Researcher: The target is phosphoribosyl-ATP pyrophosphatase from Actinomycetota, an enzyme of histidine biosynthesis.

Its sequence is: MTFEELYNLLEQKKLANPDESNSAMYLALGSSAIGKKVLEEAAESWMAAEFESKENTCAEIAQLLYWTALLAVSANISLEELQNEL

The starting design is a 92-residue minibinder: QNYVAMTPAQARDAVRGVLDKFKAAEDGDKDALRETLRSAQELKGEIEQSIRDLENDPDVSDDDRAHIRRVLRTAGFIVDAFIAAIRSLLAQ

Predicted complex (target, then binder):
């Protein structure tokens, strides 16, 4: 799955049933709940990189990418807008 | 006097402890959030003291000092972010 494919999937979740999708549930909860997950995964990513395996680091960074993408979607940021800041 | 700087492993374990409390504290559970805040603030003080002890320890090699300093400063930065997040959640 590419980052563009992930981003487009998460945008579709804005209209999905919160009871049937974790992404839709967090979008319904809002940016405070998503932001808490972002902080958690940022800490997990650093600890994995500093103290754990490459495999664990990759897994945690993938989670951080997911949660930051979900945060951006929750803020109504398009992928193009996000990419223009890179 | 008899202060010993936290090792990188000790800093990891301490951050893990606060992180686990932070993950377990639900947004509306103000008692859990306040307990996590107290733990994070105590850890921040311990990290700051450990950095001072590290800088004053003549027995630590330059390479080890640089590595340990980097770990402790990053741990402190993470703890500061937790403190800020918890205060924001408590204000809701």
């Amino acid at each position: 799955m590419t980052f563009e494919e992930l981003y487009n999937l998460l945008e579709q979740k804005k209209l999905a049933n919160p009871d049937e999708s974790n992404s839709a549930m967090y979008l319904a909860l809002g940016s405070s709940a998503i932001g808490k997950k972002v902080l958690e995964e940022a800490a997990e990513s650093w600890m994995a990189a500093e103290f754990e395996s490459k495999e664990n680091t990759c897994a945690e960074i993938a989670q951080l990418l997911y949660w930051t993408a979900l945060l951006a979607v929750s803020a109504n940021i398009s992928l193009e807008e996000l990419q223009n800041e890179l | 006097q008899n202060y010993v700087a936290m090792t990188p492993a000790q800093a990891r374990d301490a951050v893990r402890g606060v992180l686990d409390k932070f993950k377990a504290a639900e947004d509306g559970d103000k008692d859990a959030l306040r307990e996590t805040l107290r733990s994070a603030q105590e850890l921040k003080g311990e990290i700051e003291q450990s950095i001072r002890d590290l800088e004053n320890d003549p027995d630590v090699s330059d390479d080890d000092r640089a590595h340990i300093r980097r770990v402790l400063r990053t741990a402190g930065f993470i703890v500061d972010a937790f403190i800020a997040a918890i205060r924001s959640l408590l204000a809701q």

Where does it sit?

Modeller: On a helical surface. The target offers nonpolar side chains at Ala33, Leu39, Ala43, Trp46, Met47 and Phe51, among the polar Ser32 and Lys36 and the acidic Glu40, Glu44, Glu50 and Glu52. The binder faces them mainly with helices 1 and 3. All structures and outcomes here are computed, with no experiment behind them. Each candidate is compared with the parent, meaning the best design so far.

Researcher: Is L19E/F82W predicted to strengthen or weaken binding?

Modeller: Predicted to weaken it. In the parent, binder Leu19 rests against target Glu40, Ala43 and Glu44, and binder Phe82 also meets Ala43. The candidate has no reliable placement. A new acid beside the target's glutamates may be repelled, and tryptophan may be too bulky, but their effects cannot be separated.

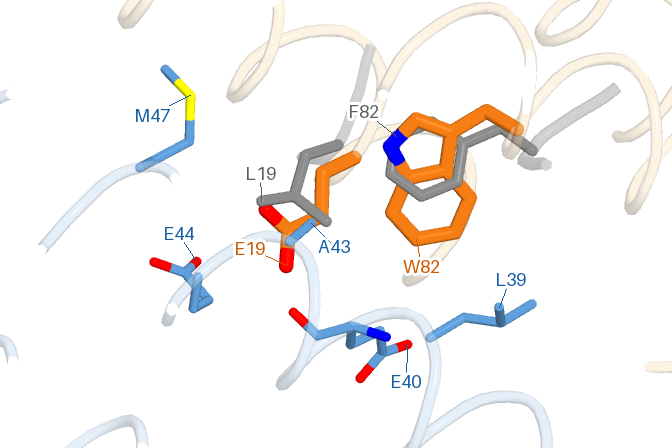
L19E/F82W, with old side chains in gray, new ones in orange, and target Leu39, Glu40, Ala43, Glu44 and Met47 in blue. The close-ups each come from a single predicted structure, whose polar contacts are dashed; the text counts only contacts that most of the models share.

Researcher: In what direction, if any, would K23W move binding?

Modeller: Downward, by prediction. Binder Lys23, on helix 1, forms a salt bridge with target Glu44, lies against Glu40 and makes a backbone hydrogen bond to Lys36. The candidate's pose is uncertain, but removing a positive charge from this acidic patch is a plausible cost.

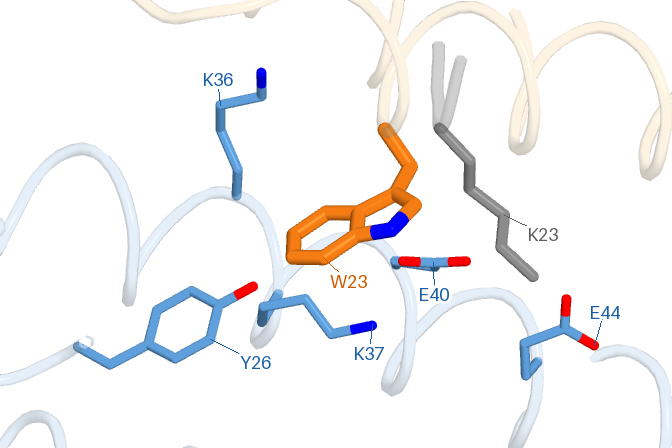
K23W beside target Lys36, Glu40 and Glu44.

Researcher: Is P8A/L19M favourable or unfavourable for binding?

Modeller: Unfavourable, as modelled. On helix 1, the parent's Pro8 only grazes target Phe51, while its Leu19 covers target Ala43 and the nearby glutamates. No dependable pose emerges. Flexible methionine may fill that space less well than branched leucine, though either mutation could be responsible.

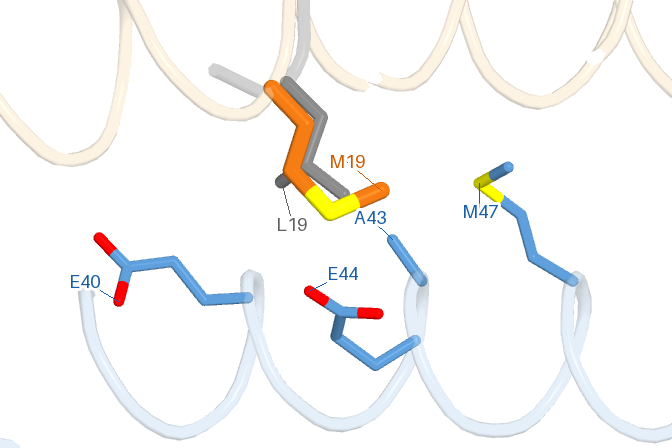
L19M with target Glu40, Ala43, Glu44 and Met47.

Researcher: Suppose I78L is swapped in. Would that be an upgrade?

Modeller: No, more of a wash in the prediction, so the parent stays. On binder helix 3, leucine contacts target Ala43 and Trp46 just as isoleucine does, which suggests either aliphatic shape fits. Elsewhere, binder Lys23 loses its backbone hydrogen bond to target Lys36.

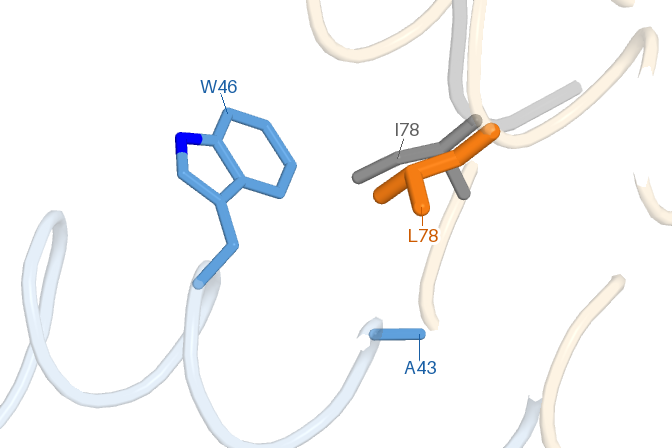
I78L next to target Ala43 and Trp46.

Researcher: Is the K23R/A25Q version a better binder than the parent?

Modeller: No, it is predicted to be poorer. The parent's Lys23 and loop residue Ala25 make backbone hydrogen bonds to target Lys36, and Lys23 also pairs with target Glu44. Arginine keeps the charge, so its larger head or the added glutamine may fit badly. Without a trustworthy pose, the cause stays open.

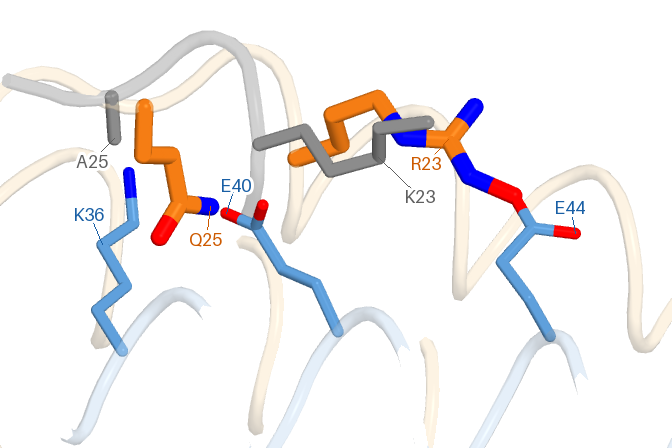
K23R/A25Q with target Lys36, Glu40 and Glu44.

Researcher: Would R16L strengthen or weaken binding?

Modeller: It is expected to weaken it. Arg16, on binder helix 1, makes a salt bridge with target Glu44. Leucine cannot supply that, and the candidate cannot be placed with confidence, so the charge pairing probably matters.

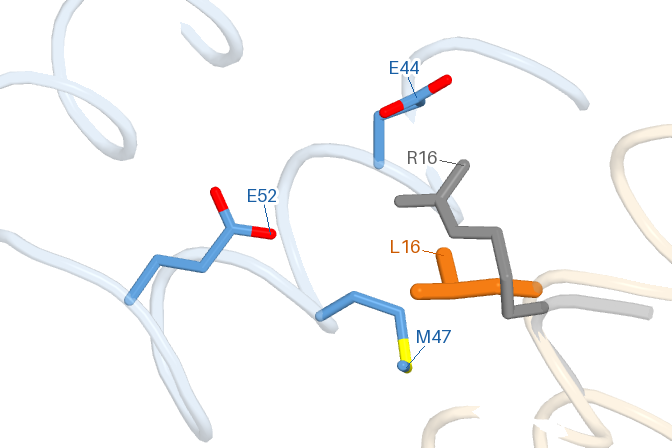
R16L near target Glu44, Met47 and Glu52.

Researcher: Which way, if at all, would D27F move binding?

Modeller: Upward, in the prediction, and this candidate becomes the parent. Asp27, in a binder loop, only brushes target Ala33 and Lys36, whereas phenylalanine settles against Ser32 and Ala33. Those small residues plausibly leave room for a ring to lie on the target helix.

Elsewhere, binder Val15 gains contact with target Met47, and binder Arg16 adds a salt bridge to target Glu52. Some packing is lost, including binder Val71 against target Trp46.

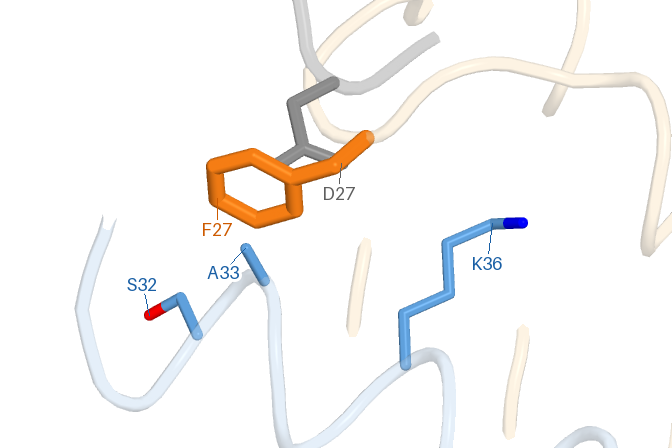
D27F beside target Ser32, Ala33 and Lys36.

Researcher: Is V15Y favourable or unfavourable?

Modeller: Neither; it is predicted to be neutral, and Val15 stays. On binder helix 1, tyrosine keeps the contact with target Met47 and hydrogen bonds to the backbone of Ala43. Binder Arg70 also gains a salt bridge with target Glu50. However, binder Leu19 loses target Ala43 and other packing slips, so gains and losses may cancel.

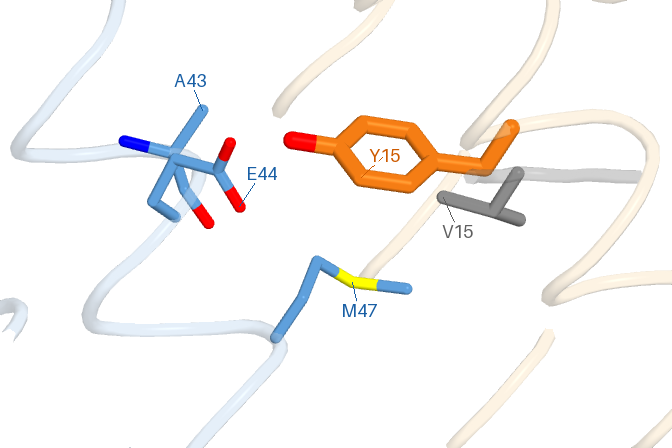
V15Y with target Ala43, Glu44 and Met47.

Researcher: Would swapping in F22R be an upgrade?

Modeller: No, a large predicted downgrade. Phe22, on binder helix 1, lies across target Lys36, Leu39 and Glu40, with a backbone hydrogen bond to Lys36. The candidate has no credible pose. Arginine probably covers the leucine and neighbouring side-chain carbons poorly, and would bring positive charge near the target's lysine.

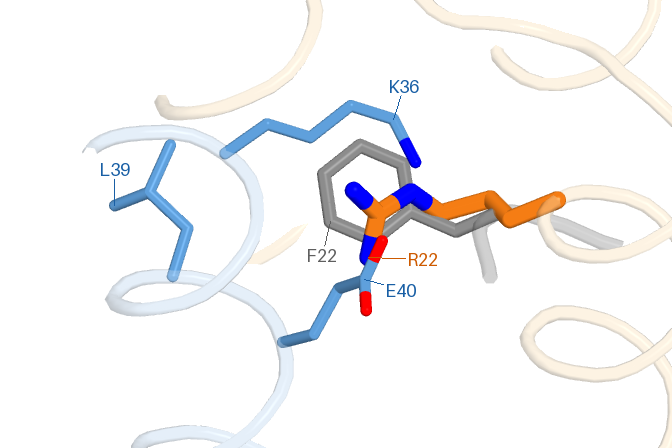
F22R laid onto the earlier design's pose, with target Lys36, Leu39 and Glu40.

Researcher: Does R16F make a better binder than the parent?

Modeller: No, a poorer one, as computed. Binder Arg16 now pairs with target Glu44 and Glu52 while leaning on Met47. Phenylalanine still touches Met47 and Glu52 but forms no salt bridges. Together with R16L, this suggests that hydrophobic contact cannot replace the charge here.

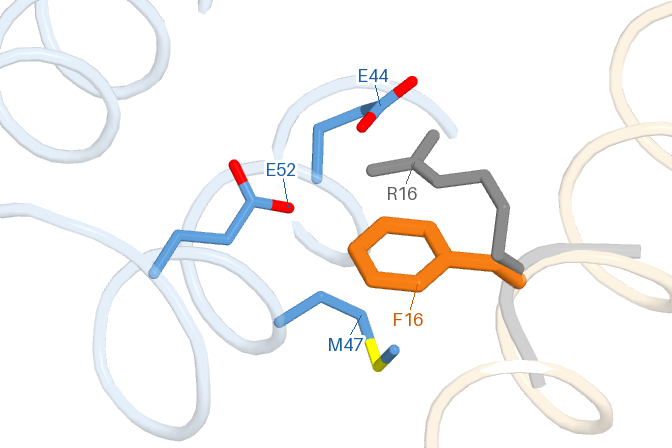
R16F near target Glu44, Met47 and Glu52.

Researcher: Is S39A/F77G predicted to strengthen or weaken binding?

Modeller: Predicted to strengthen it, and both mutations join D27F in the parent. Binder position 39, on helix 2, has no lasting target contact as either residue. On helix 3, replacing Phe77 with glycine removes packing against target Trp46. Binder Leu19 regains target Glu40, while binder Phe22 and Ala85 lose target Leu39. These contacts do not explain the gain, and neither mutation can be credited alone.

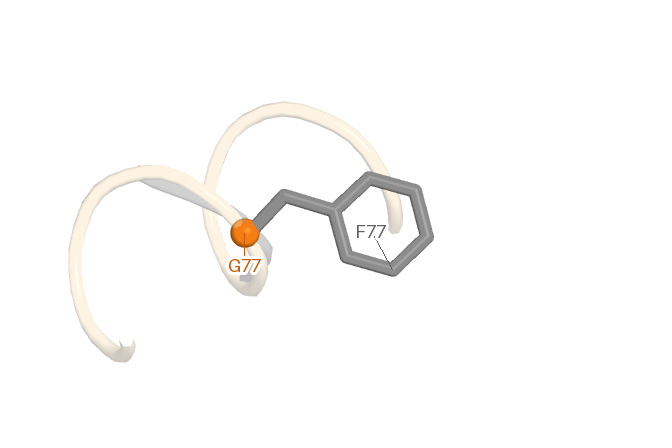
F77G, with the old binder laid onto the new pose and no target residue close enough to draw.

Researcher: In what direction, if any, would A25D/A75Y move binding?

Modeller: Downward, as modelled. Binder Asp25 keeps alanine's backbone hydrogen bond to target Lys36. On helix 3, Ala75 hardly reaches target Trp46, while its tyrosine replacement meets target Phe51. Binder Arg12 loses Phe51, and binder Phe27 trades target Ser32 for Leu29. Either mutation may be disturbing existing packing.

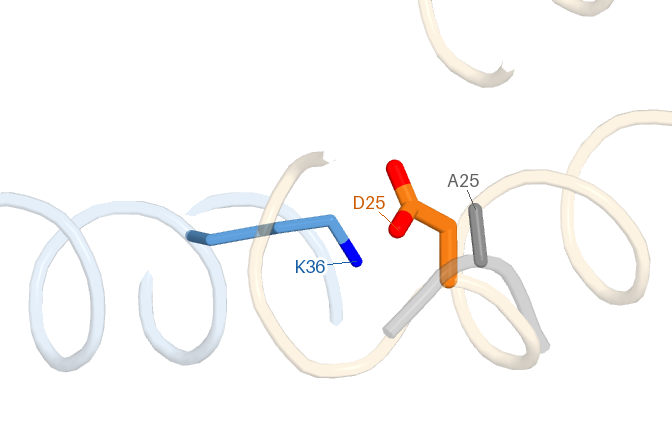
A25D beside target Lys36.

Researcher: Is F22P/K23R favourable or unfavourable?

Modeller: Strongly unfavourable, by prediction. The parent's Phe22 covers target Lys36 and Glu40, and its Lys23 pairs with target Glu44. The candidate's placement is unresolved. Proline removes the ring and may distort helix 1, though arginine could contribute too, since it also appears in the poorer K23R/A25Q candidate.

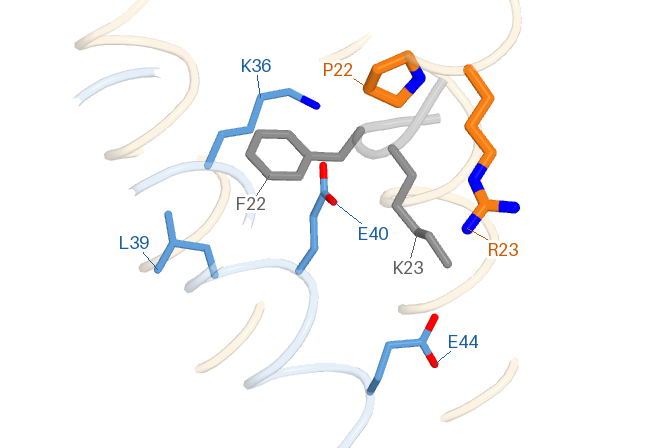
F22P/K23R laid onto the earlier design's pose, with target Lys36, Leu39, Glu40 and Glu44.

Researcher: Suppose A75F goes in alone. Is that an upgrade?

Modeller: No, a predicted downgrade. Like tyrosine, phenylalanine reaches target Phe51, where alanine only skims Trp46. Binder Ala85 gains target Leu39, and binder Leu19 loses target Glu40. That exchange gives no clear cause, but both aromatic candidates are consistent with position 75 preferring a small residue.

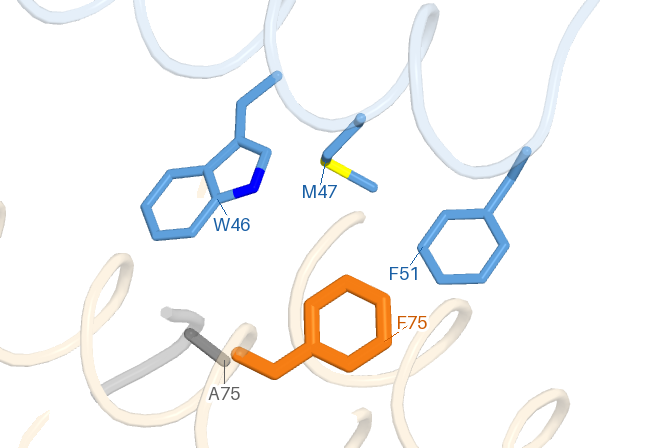
A75F with target Trp46, Met47 and Phe51.

Researcher: Is the T74P version a better binder than the parent?

Modeller: Yes, it is predicted to be far better, and it becomes the parent. On binder helix 3, proline sits against target Trp46, as threonine does. Binder Phe22 and Phe82 both pick up target Leu39, while binder Leu19 loses target Glu40.

Proline often disrupts helices, but its ring can also stack well on an aromatic face. Here it may suit the tryptophan or adjust the helix so that packing around Leu39 improves. The contacts alone do not establish why the gain is so large.

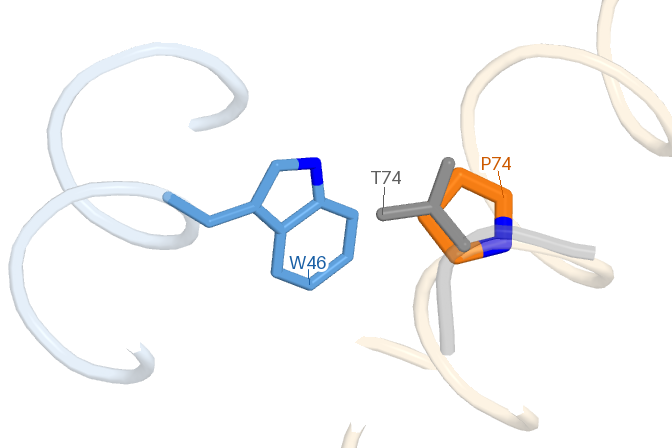
T74P against target Trp46.

Researcher: Would F82Y strengthen or weaken binding?

Modeller: It is predicted to weaken it greatly. Phe82, on binder helix 3, contacts target Leu39 and Ala43. Tyrosine keeps Leu39 and hydrogen bonds to its backbone, but gives up Ala43, and binder Phe22 loses Leu39. Accommodating the hydroxyl seems to cost more in nonpolar packing than the new bond returns.

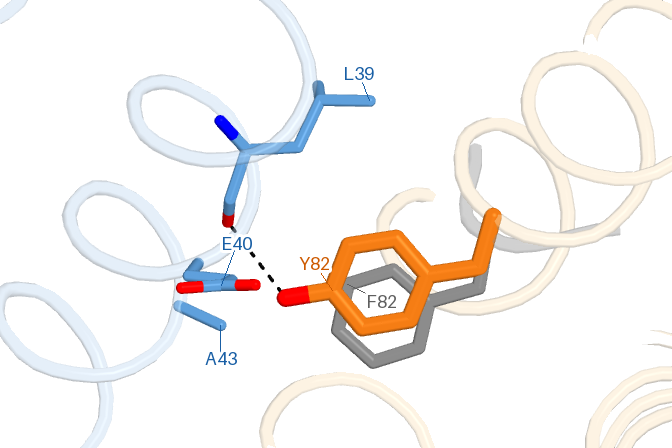
F82Y with target Leu39, Glu40 and Ala43.

Researcher: Which way, if at all, would F22L/F27E move binding?

Modeller: Sharply downward, in the prediction. Binder Leu22 keeps the contacts with target Lys36 and Glu40 but misses Leu39, which binder Phe82 also loses. Binder Glu27 touches target Ala33 but lacks phenylalanine's contact with Ser32. New contacts, such as binder Ala81 on target Leu39, apparently do not compensate. Losing either ring could account for the drop.

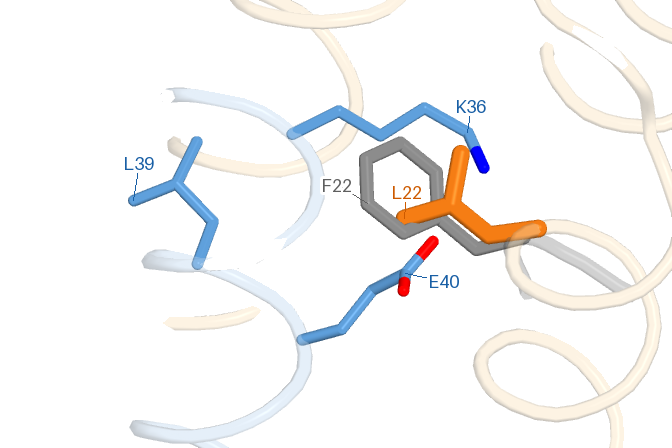
F22L beside target Lys36, Leu39 and Glu40.

Researcher: Which design is best overall?

Modeller: The one carrying D27F/S39A/T74P/F77G. It is predicted to bind far better than the starting design, and its interface is modelled with confidence.

Its sequence is: QNYVAMTPAQARDAVRGVLDKFKAAEFGDKDALRETLRAAQELKGEIEQSIRDLENDPDVSDDDRAHIRRVLRPAGGIVDAFIAAIRSLLAQ

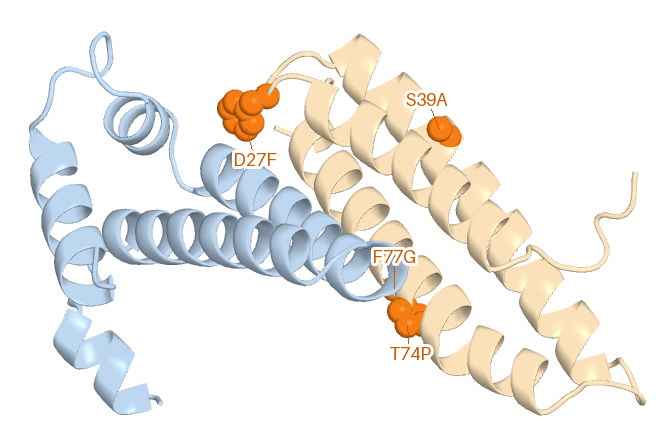
The whole final complex, with the target in pale blue, the binder in pale orange and side chains that differ from the start as orange spheres.

Researcher: What does this target want from a binder?

Modeller: The predictions favour a close-fitting nonpolar centre with positive charges beside it. Binder Phe22 and Phe82 cover target Leu39, while binder Leu19 and Ile78 meet target Ala43, with leucine doing about as well at position 78. Binder Arg16 and Lys23 pair with target Glu44, and Arg16 also reaches target Glu52.

They also favour phenylalanine at binder position 27, over target Ser32 and Ala33, and proline at binder position 74, against target Trp46. Binder Ala39 and Gly77 are supported only as a pair.

They argue against hydrophobic replacements for binder Arg16 or Lys23, removing the ring at position 22, adding a hydroxyl at 82, or placing an aromatic residue at 75. An extra hydrogen bond brings no predicted benefit in the candidates where it comes at the expense of packing around target Leu39 and Ala43.